Nanobody variants against the pyocin activator protein PrtN

The target is the pyocin activator protein PrtN from Gammaproteobacteria.

Target sequence: MKMNDVEVLTVALEGDLLKLHGPIMTGDHLLKALGYASQEALRQSIVRNTVPVPVFKMEKRRGYFVLVKDVANYLAQRRYAIKAGGSYID

Starting nanobody sequence: QWQLVESGGGLVQAGGSLRLSCTASGFTIGDFGVGWYRQTAGNEREWVAFINSVGRTLYADSVKGRFTISRDNAKNTVYLQMNSLKPEDTAVYYCAAFDIVRGLTSWGQGTPVTVSS

A model of the two together, with the target as the first chain:
């Protein structure tokens, strides 16, 4: 598995996610993209510092936000994460 | 039924140029990421260039500055403009569209490019 495959998939996913959401994701779309069952599950993950991408707040906006670029990169890396020693690192 | 057809390959002298075309039928090519790949006998297919559904492009280091990928949605076609060609660019060139929802990659039949020294 070459690094090019991860980079290509990242850019492919970014394009698709940008079409659907623009440059940021929040609310239910954020939950579904990262596999959280609820806003409460996401909040607990934020408190424990276990969210797999950077999470930020926007001035005068409710909720948590992530960049589409970061989600795309995370998903692409997880898709190909079986390389190190032939096993998936949890 | 999804089909991709490559064209524009041929024989060219080193330093020359070619433009390859990848025309889609059965789907709208601009809805998907599209990559160009190349293959020589006995070797694995090598990624060359990629354009995503919003027009962002990527290139392999070996072709940066010489090759340009582009898309014309009105013609349902992706192009690879290959300039400053080298004998090392000799290969069969394939295009592929990424359907992330179905987990499938659709490939064309390939178009051969020969660069003579």
């Amino acid at each position: 598995m070459k690094m090019n495959d991860v980079e290509v998939l990242t850019v492919a996913l970014e394009g698709d996610l940008l079409k659907l959401h623009g440059p940021i994701m929040t609310g239910d779309h954020l939950l579904k993209a990262l596999g959280y069952a609820s806003q409460e599950a996401l909040r607990q993950s934020i408190v424990r510092n276990t969210v797999p991408v950077p999470v930020f707040k926007m001035e005068k906006r409710r909720g948590y936000f992530v960049l589409v670029k970061d989600v795309a990169n995370y998903l692409a890396q997880r898709r190909y994460a079986i390389k190190a020693g032939g096993s998936y690192i949890d | 039924q999804w089909q991709l057809v490559e064209s524009g390959g041929g024989l060219v002298q080193a330093g020359g140029s070619l433009r390859l075309s990848c025309t889609a039928s059965g789907f709208t090519i601009g809805d998907f990421g599209v990559g160009w790949y190349r293959q020589t006998a006995g070797n694995e297919r090598e990624w060359v260039a990629f354009i995503n559904s919003v027009g962002r492009t990527l290139y392999a280091d070996s072709v940066k500055g010489r090759f340009t990928i582009s898309r014309d949605n009105a013609k349902n076609t992706v192009y690879l403009q290959m300039n400053s060609l080298k004998p090392e660019d000799t290969a069969v060139y394939y295009c592929a569209a990424f359907d992330i929802v179905r987990g499938l990659t659709s490939w064309g039949q390939g178009t051969p490019v020969t660069v003579s020294s």

All structures and binding effects here are a prediction model's estimates, presumably sensible but not measured.

The first mutant combines D31F, R56L and F98R. In the starting nanobody, D31 in CDR1 forms a salt bridge with target K19, R56 in CDR2 rests on target V11 and pairs with E14, and F98 in CDR3 has no consistent contact. Predicted binding is weaker, and the starting design remains the incumbent. The model cannot place the mutant reliably. Loss of the charge pairs is a plausible cause, although the mutations are not separated.

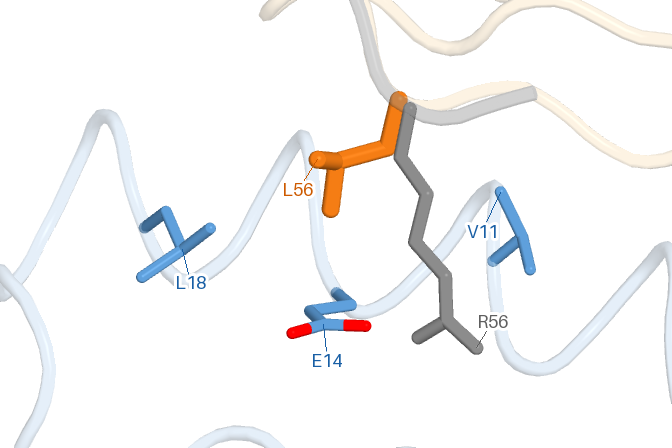
R56L beside target V11, E14 and L18, with the old side chain in gray, the new one in orange and target residues in blue. Only one of the repeated predictions is pictured each time, with dashes for its possible hydrogen bonds; the text goes by what most predictions agree on, which may be fewer bonds.

N52V alters a CDR2 asparagine that lies against target V11 and hydrogen-bonds to its backbone. The modelled interface deteriorates sharply, leaving no dependable binding geometry. A valine side chain cannot form that hydrogen bond, which suggests that nonpolar contact is not enough here.

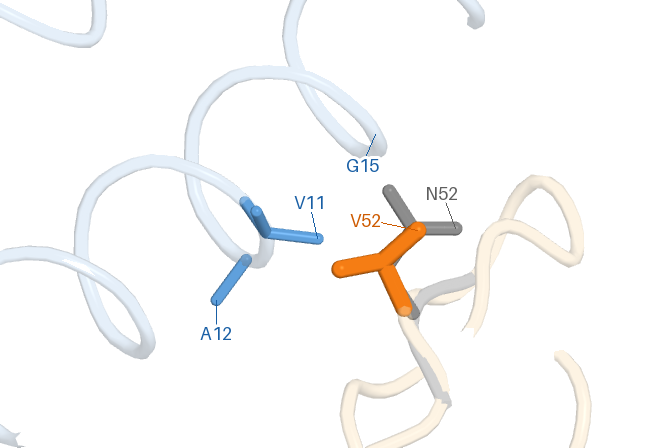
N52V superimposed on the incumbent's pose, with target V11, A12 and G15.

N52D replaces the same asparagine, bonded to the backbone of target V11, with an acid of similar shape. Predicted affinity falls steeply, and the model settles on no clear complex. Aspartate, like valine, lacks a side-chain hydrogen-bond donor, so both results point to a need for the amide to donate to a backbone carbonyl.

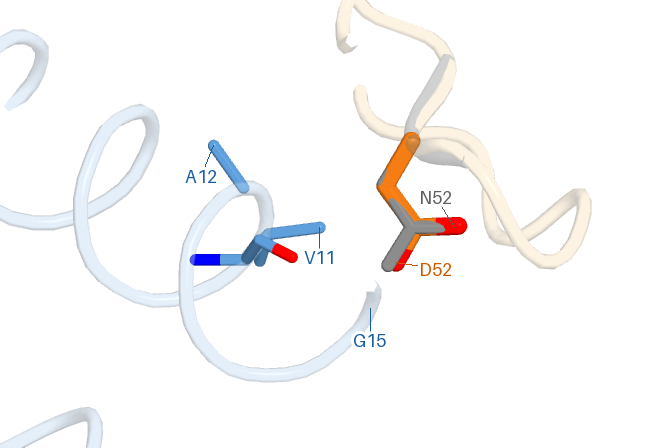
N52D superimposed on the incumbent's pose, with target V11, A12 and G15.

F50K changes the CDR2 ring that covers target V8, V11 and A12. By the model, this mutant is far less likely to bind. Its placement is uncertain, but these helical target residues form a nonpolar patch that probably suits an aromatic ring much better than a buried charge.

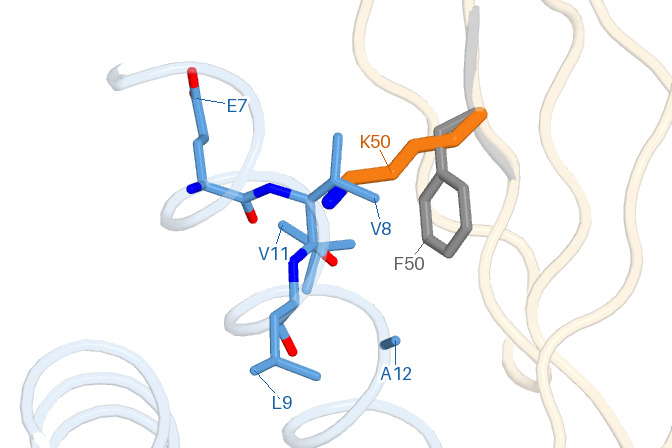
F50K overlaid on the incumbent's pose, with target E7, V8, L9, V11 and A12.

V54G, I100F and G103D are made together. Binder V54 touches target G15 and K19, binder I100 sits against target L9, A12 and L13, and binder G103 has no regular partner. The mutant is predicted to bind worse. No reliable arrangement emerges, and lost packing at position 54, crowding at 100 or a less flexible CDR3 could each contribute.

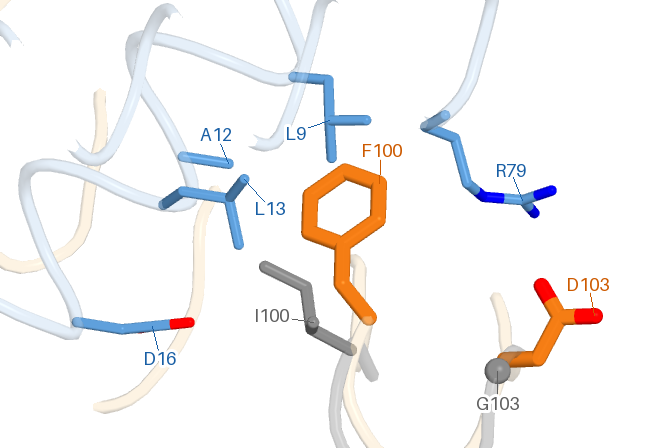
I100F and G103D with target L9, A12, L13, D16 and R79.

I100T puts a smaller, polar residue in place of the isoleucine on target L9, A12 and L13. The modelled interface improves, and this mutant becomes the incumbent. T100 gives up target L9, keeps A12 and L13, and hydrogen-bonds to D16 through both backbone and side chain. Elsewhere, binder E44 gains a salt bridge with target K2, and binder S53 a hydrogen bond to the backbone of target G15. Threonine seems to suit this boundary, offering a methyl group to the nonpolar surface and a hydroxyl to the acid.

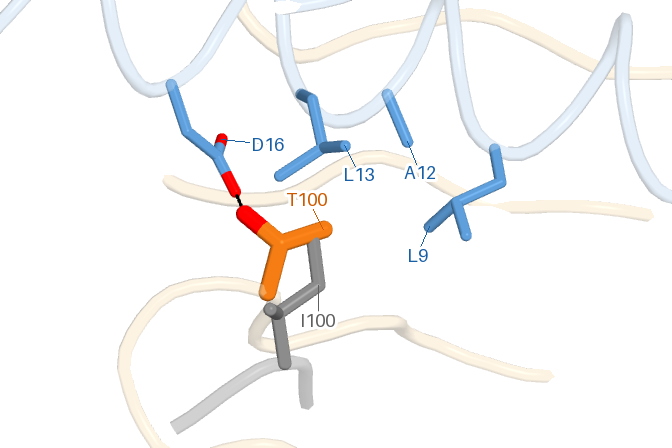
I100T with target L9, A12, L13 and D16.

The next mutant carries S53W and T100N. Binder S53 hydrogen-bonds to the target backbone at G15 and D16 and to the D16 side chain, while binder T100 engages target A12, L13 and D16. Predicted binding is much weaker, with no well-defined complex. Tryptophan may be too large so close to the helix, and asparagine may not reproduce threonine's packing. Either could be responsible.

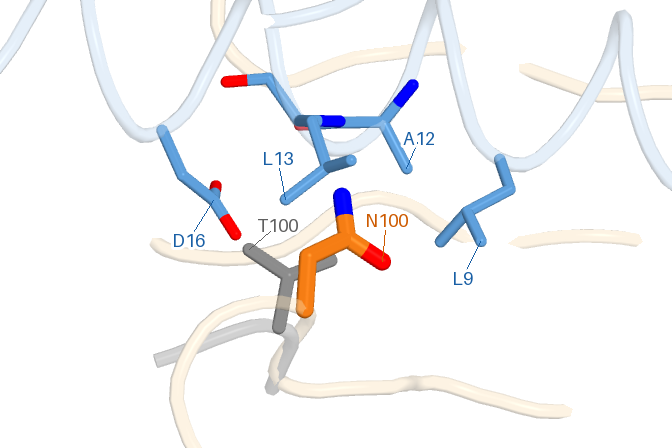
T100N overlaid on the incumbent's pose, with target L9, A12, L13 and D16.

V54L lengthens a CDR2 side chain that meets target G15 and K19. Predicted affinity is essentially unchanged, and the incumbent stays. L54 keeps those contacts and reaches target L18, but binder S53 loses its bonds to the target backbone, and the backbone of binder T100 lets go of target D16. The added packing and lost hydrogen bonds may roughly cancel.

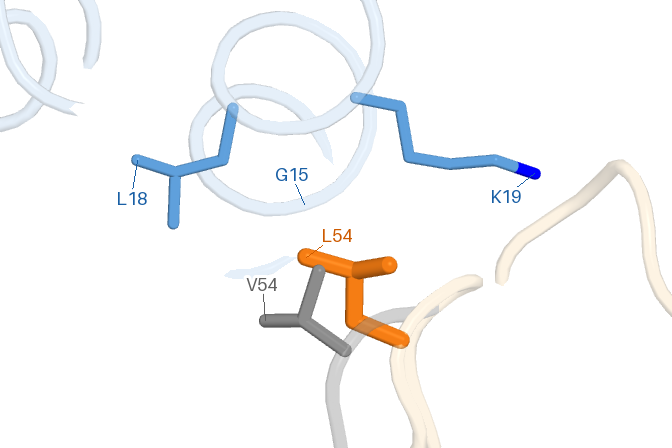
V54L with target G15, L18 and K19.

S53V, D99H and V101L come as a set. Beforehand, binder S53 hydrogen-bonds to target G15 and D16, binder D99 grazes target D16, and binder V101 leans on target L20. Predicted affinity rises, and all three mutations are carried forward. V53 lies against target G15 and K19, L101 against target D16 and L17, and H99 remains marginal. Binder N52 gains contact with target G15, while binder V54 loses its packing and binder E44 its salt bridge. The gain may reflect a snugger nonpolar fit or the removal of an acid near target D16, but no single mutation can be credited.

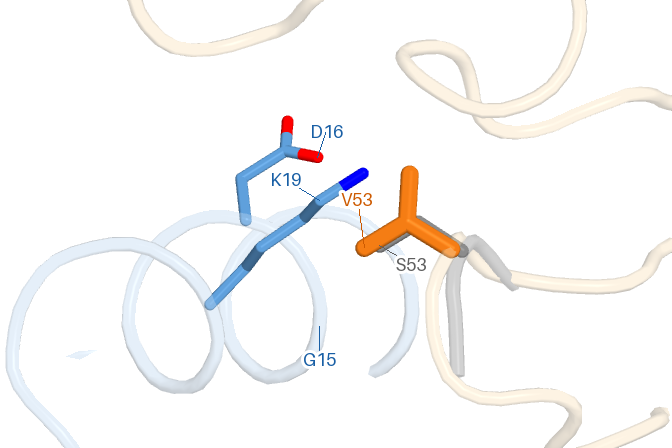
S53V with target G15, D16 and K19.

G33A, T100I and R102L are then combined. Of the original residues, only T100 has lasting contacts, with target A12, L13 and D16. The modelled interface deteriorates. I100 meets target L9, A12, L13 and D16 and retains the backbone hydrogen bond, A33 just brushes target A12, and L102 has no stable partner. Binder L101 gains a backbone bond to target D16, and binder N52 loses touch with target G15. The missing threonine hydroxyl is one possible cause.

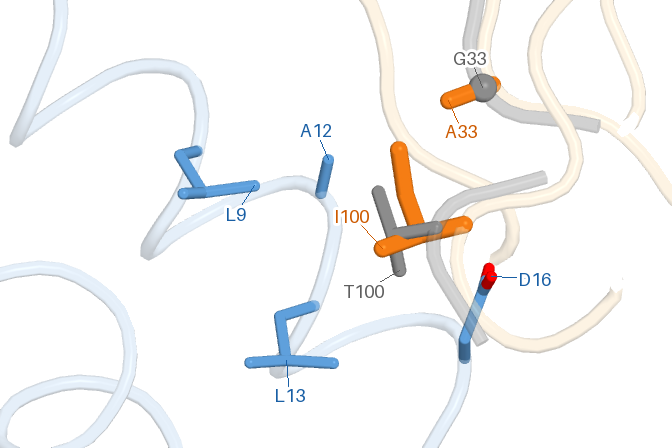
T100I and G33A with target L9, A12, L13 and D16.

T100I alone replaces the threonine that rests on target A12 and L13 and bonds to D16. The model rates this mutant less likely to bind. I100 contacts target L13, D16 and L17 and keeps only its backbone bond to D16. Binder F98 now settles on target L9, A12 and L13, but binder G30 and D31 lose their hydrogen bond and salt bridge to target K19, and binder L101 leaves target D16. Threonine thus outranks isoleucine in two backgrounds, probably because its hydroxyl helps anchor CDR3.

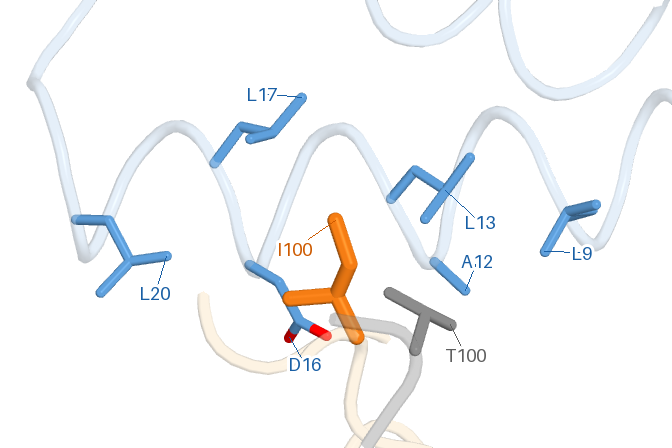
T100I with target L9, A12, L13, D16, L17 and L20.

T57I and F98V change residues in CDR2 and CDR3 that make no persistent target contact in the incumbent. Predicted binding is stronger, and both mutations are kept. I57 still has no regular partner and V98 only skims target D16, so the contacts do not explain the gain.

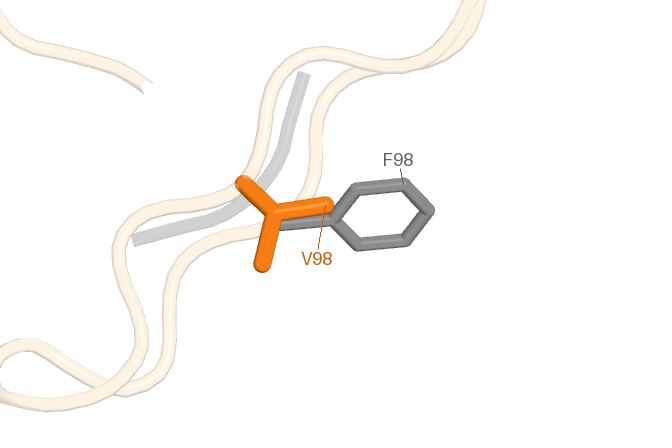
F98V, with no target residue near enough to be drawn.

L58D replaces a CDR2 leucine lying across target E7, V8 and V11. The mutant is predicted to bind far worse. D58 loses that packing and brings its negative charge close to target E7, so repulsion probably compounds the loss of nonpolar cover.

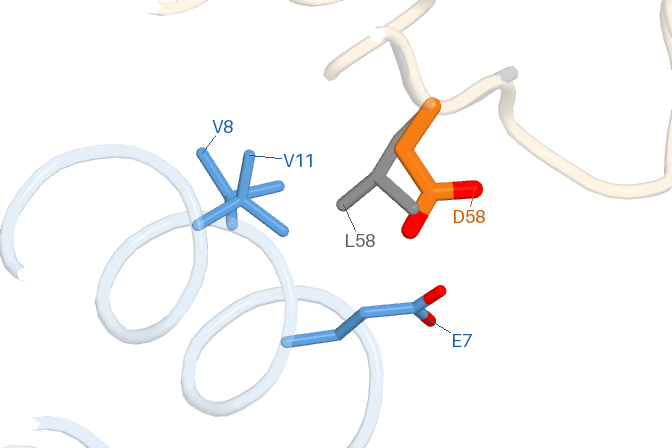
L58D with target E7, V8 and V11.

Another mutant joins D31E, L58F and V98N. Binder D31 pairs with target K19, binder L58 covers target E7, V8 and V11, and binder V98 scarcely reaches target D16. Predicted affinity falls markedly, and the model finds no trustworthy docking arrangement. A ring may fit poorly at position 58, though the longer acid at 31 or the polar residue at 98 could also be at fault.

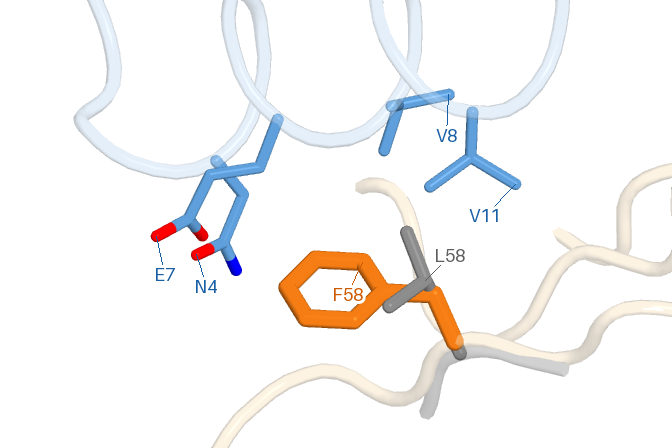
L58F with target N4, E7, V8 and V11.

D31W and R56N both replace charged residues. Binder D31 is paired with target K19, while binder R56 lies on target V11 and pairs with E14, close to the like charge of target K69. Predicted binding is weaker. W31 rests against target K19, and N56 makes only glancing contact with target V11. The new packing and any relief of repulsion apparently do not make up for the lost salt bridges.

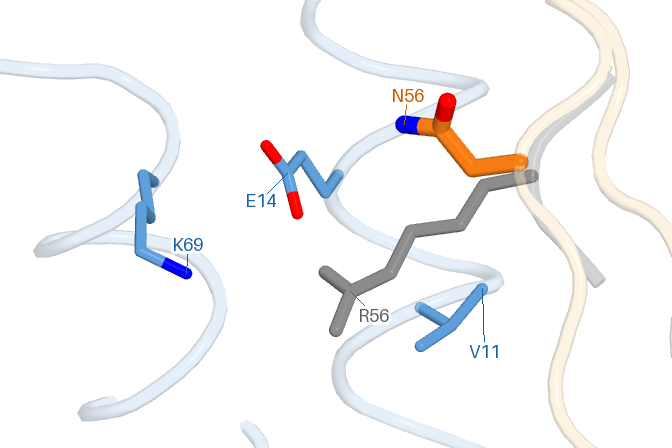
R56N with target V11, E14 and K69.

V98K and T100L alter CDR3, where V98 lightly touches target D16 and binder T100 engages target A12, L13 and D16. The modelled interface deteriorates greatly. K98 finds no consistent partner, while L100 covers target L9, A12 and L13 and holds D16 through its backbone alone. Loss of the hydroxyl fits the earlier results at position 100, and an unpaired lysine may add to the cost.

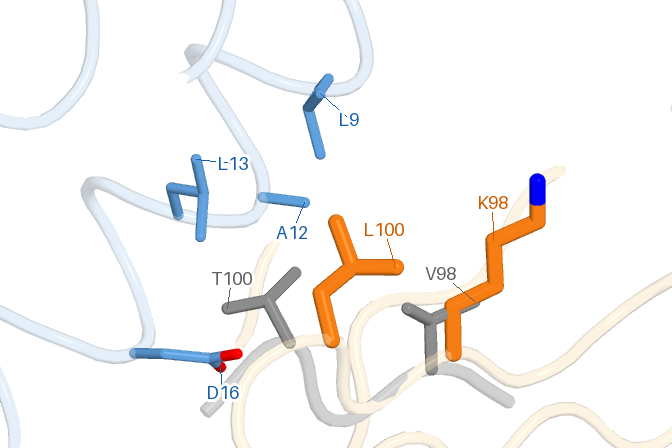
T100L and V98K with target L9, A12, L13 and D16.

The best design overall carries S53V, T57I, F98V, D99H, I100T and V101L. It is predicted to bind far better than the starting nanobody, and its interface is modelled with confidence.

Final nanobody sequence: QWQLVESGGGLVQAGGSLRLSCTASGFTIGDFGVGWYRQTAGNEREWVAFINVVGRILYADSVKGRFTISRDNAKNTVYLQMNSLKPEDTAVYYCAAVHTLRGLTSWGQGTPVTVSS

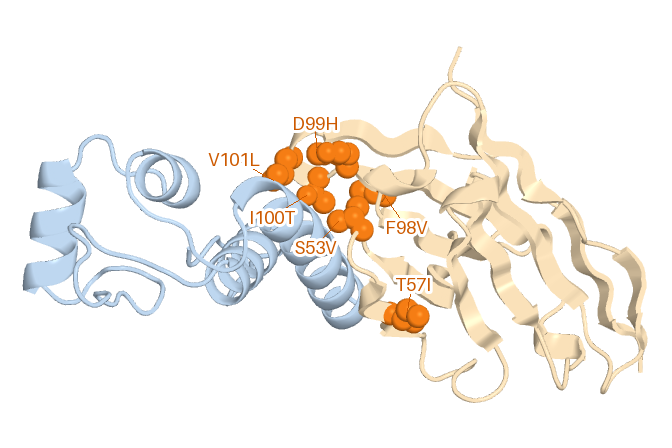
The whole final complex, with the target in pale blue, the binder in pale orange and side chains that differ from the start as orange spheres.

The predictions favor a binder that covers the helical surface of PrtN from N4 to K19 with nonpolar side chains and well-placed polar partners. Aromatic binder residues W47, in the framework, and F50 together cover target N4, V8, V11 and A12, with binder L58 alongside on target E7, V8 and V11. Binder position 52 favors asparagine for its bond to the backbone of target V11, and position 100 favors threonine, which combines packing with hydrogen bonding to target D16. An acid at binder position 31 and an arginine at 56 complement target K19 and E14, although they are only varied in combinations. Aliphatic V53 and L101 in the binder extend the cover to target G15, D16, L17 and K19, and are favored as a set with H99.

The predictions most clearly disfavor lysine at binder position 50, valine or aspartate at 52, aspartate at 58 and isoleucine at 100. Less directly, the combined mutants argue against giving up the salt bridges at 31 and 56, against bulky residues at 53, 58 or 100, and against polar or charged residues at 98.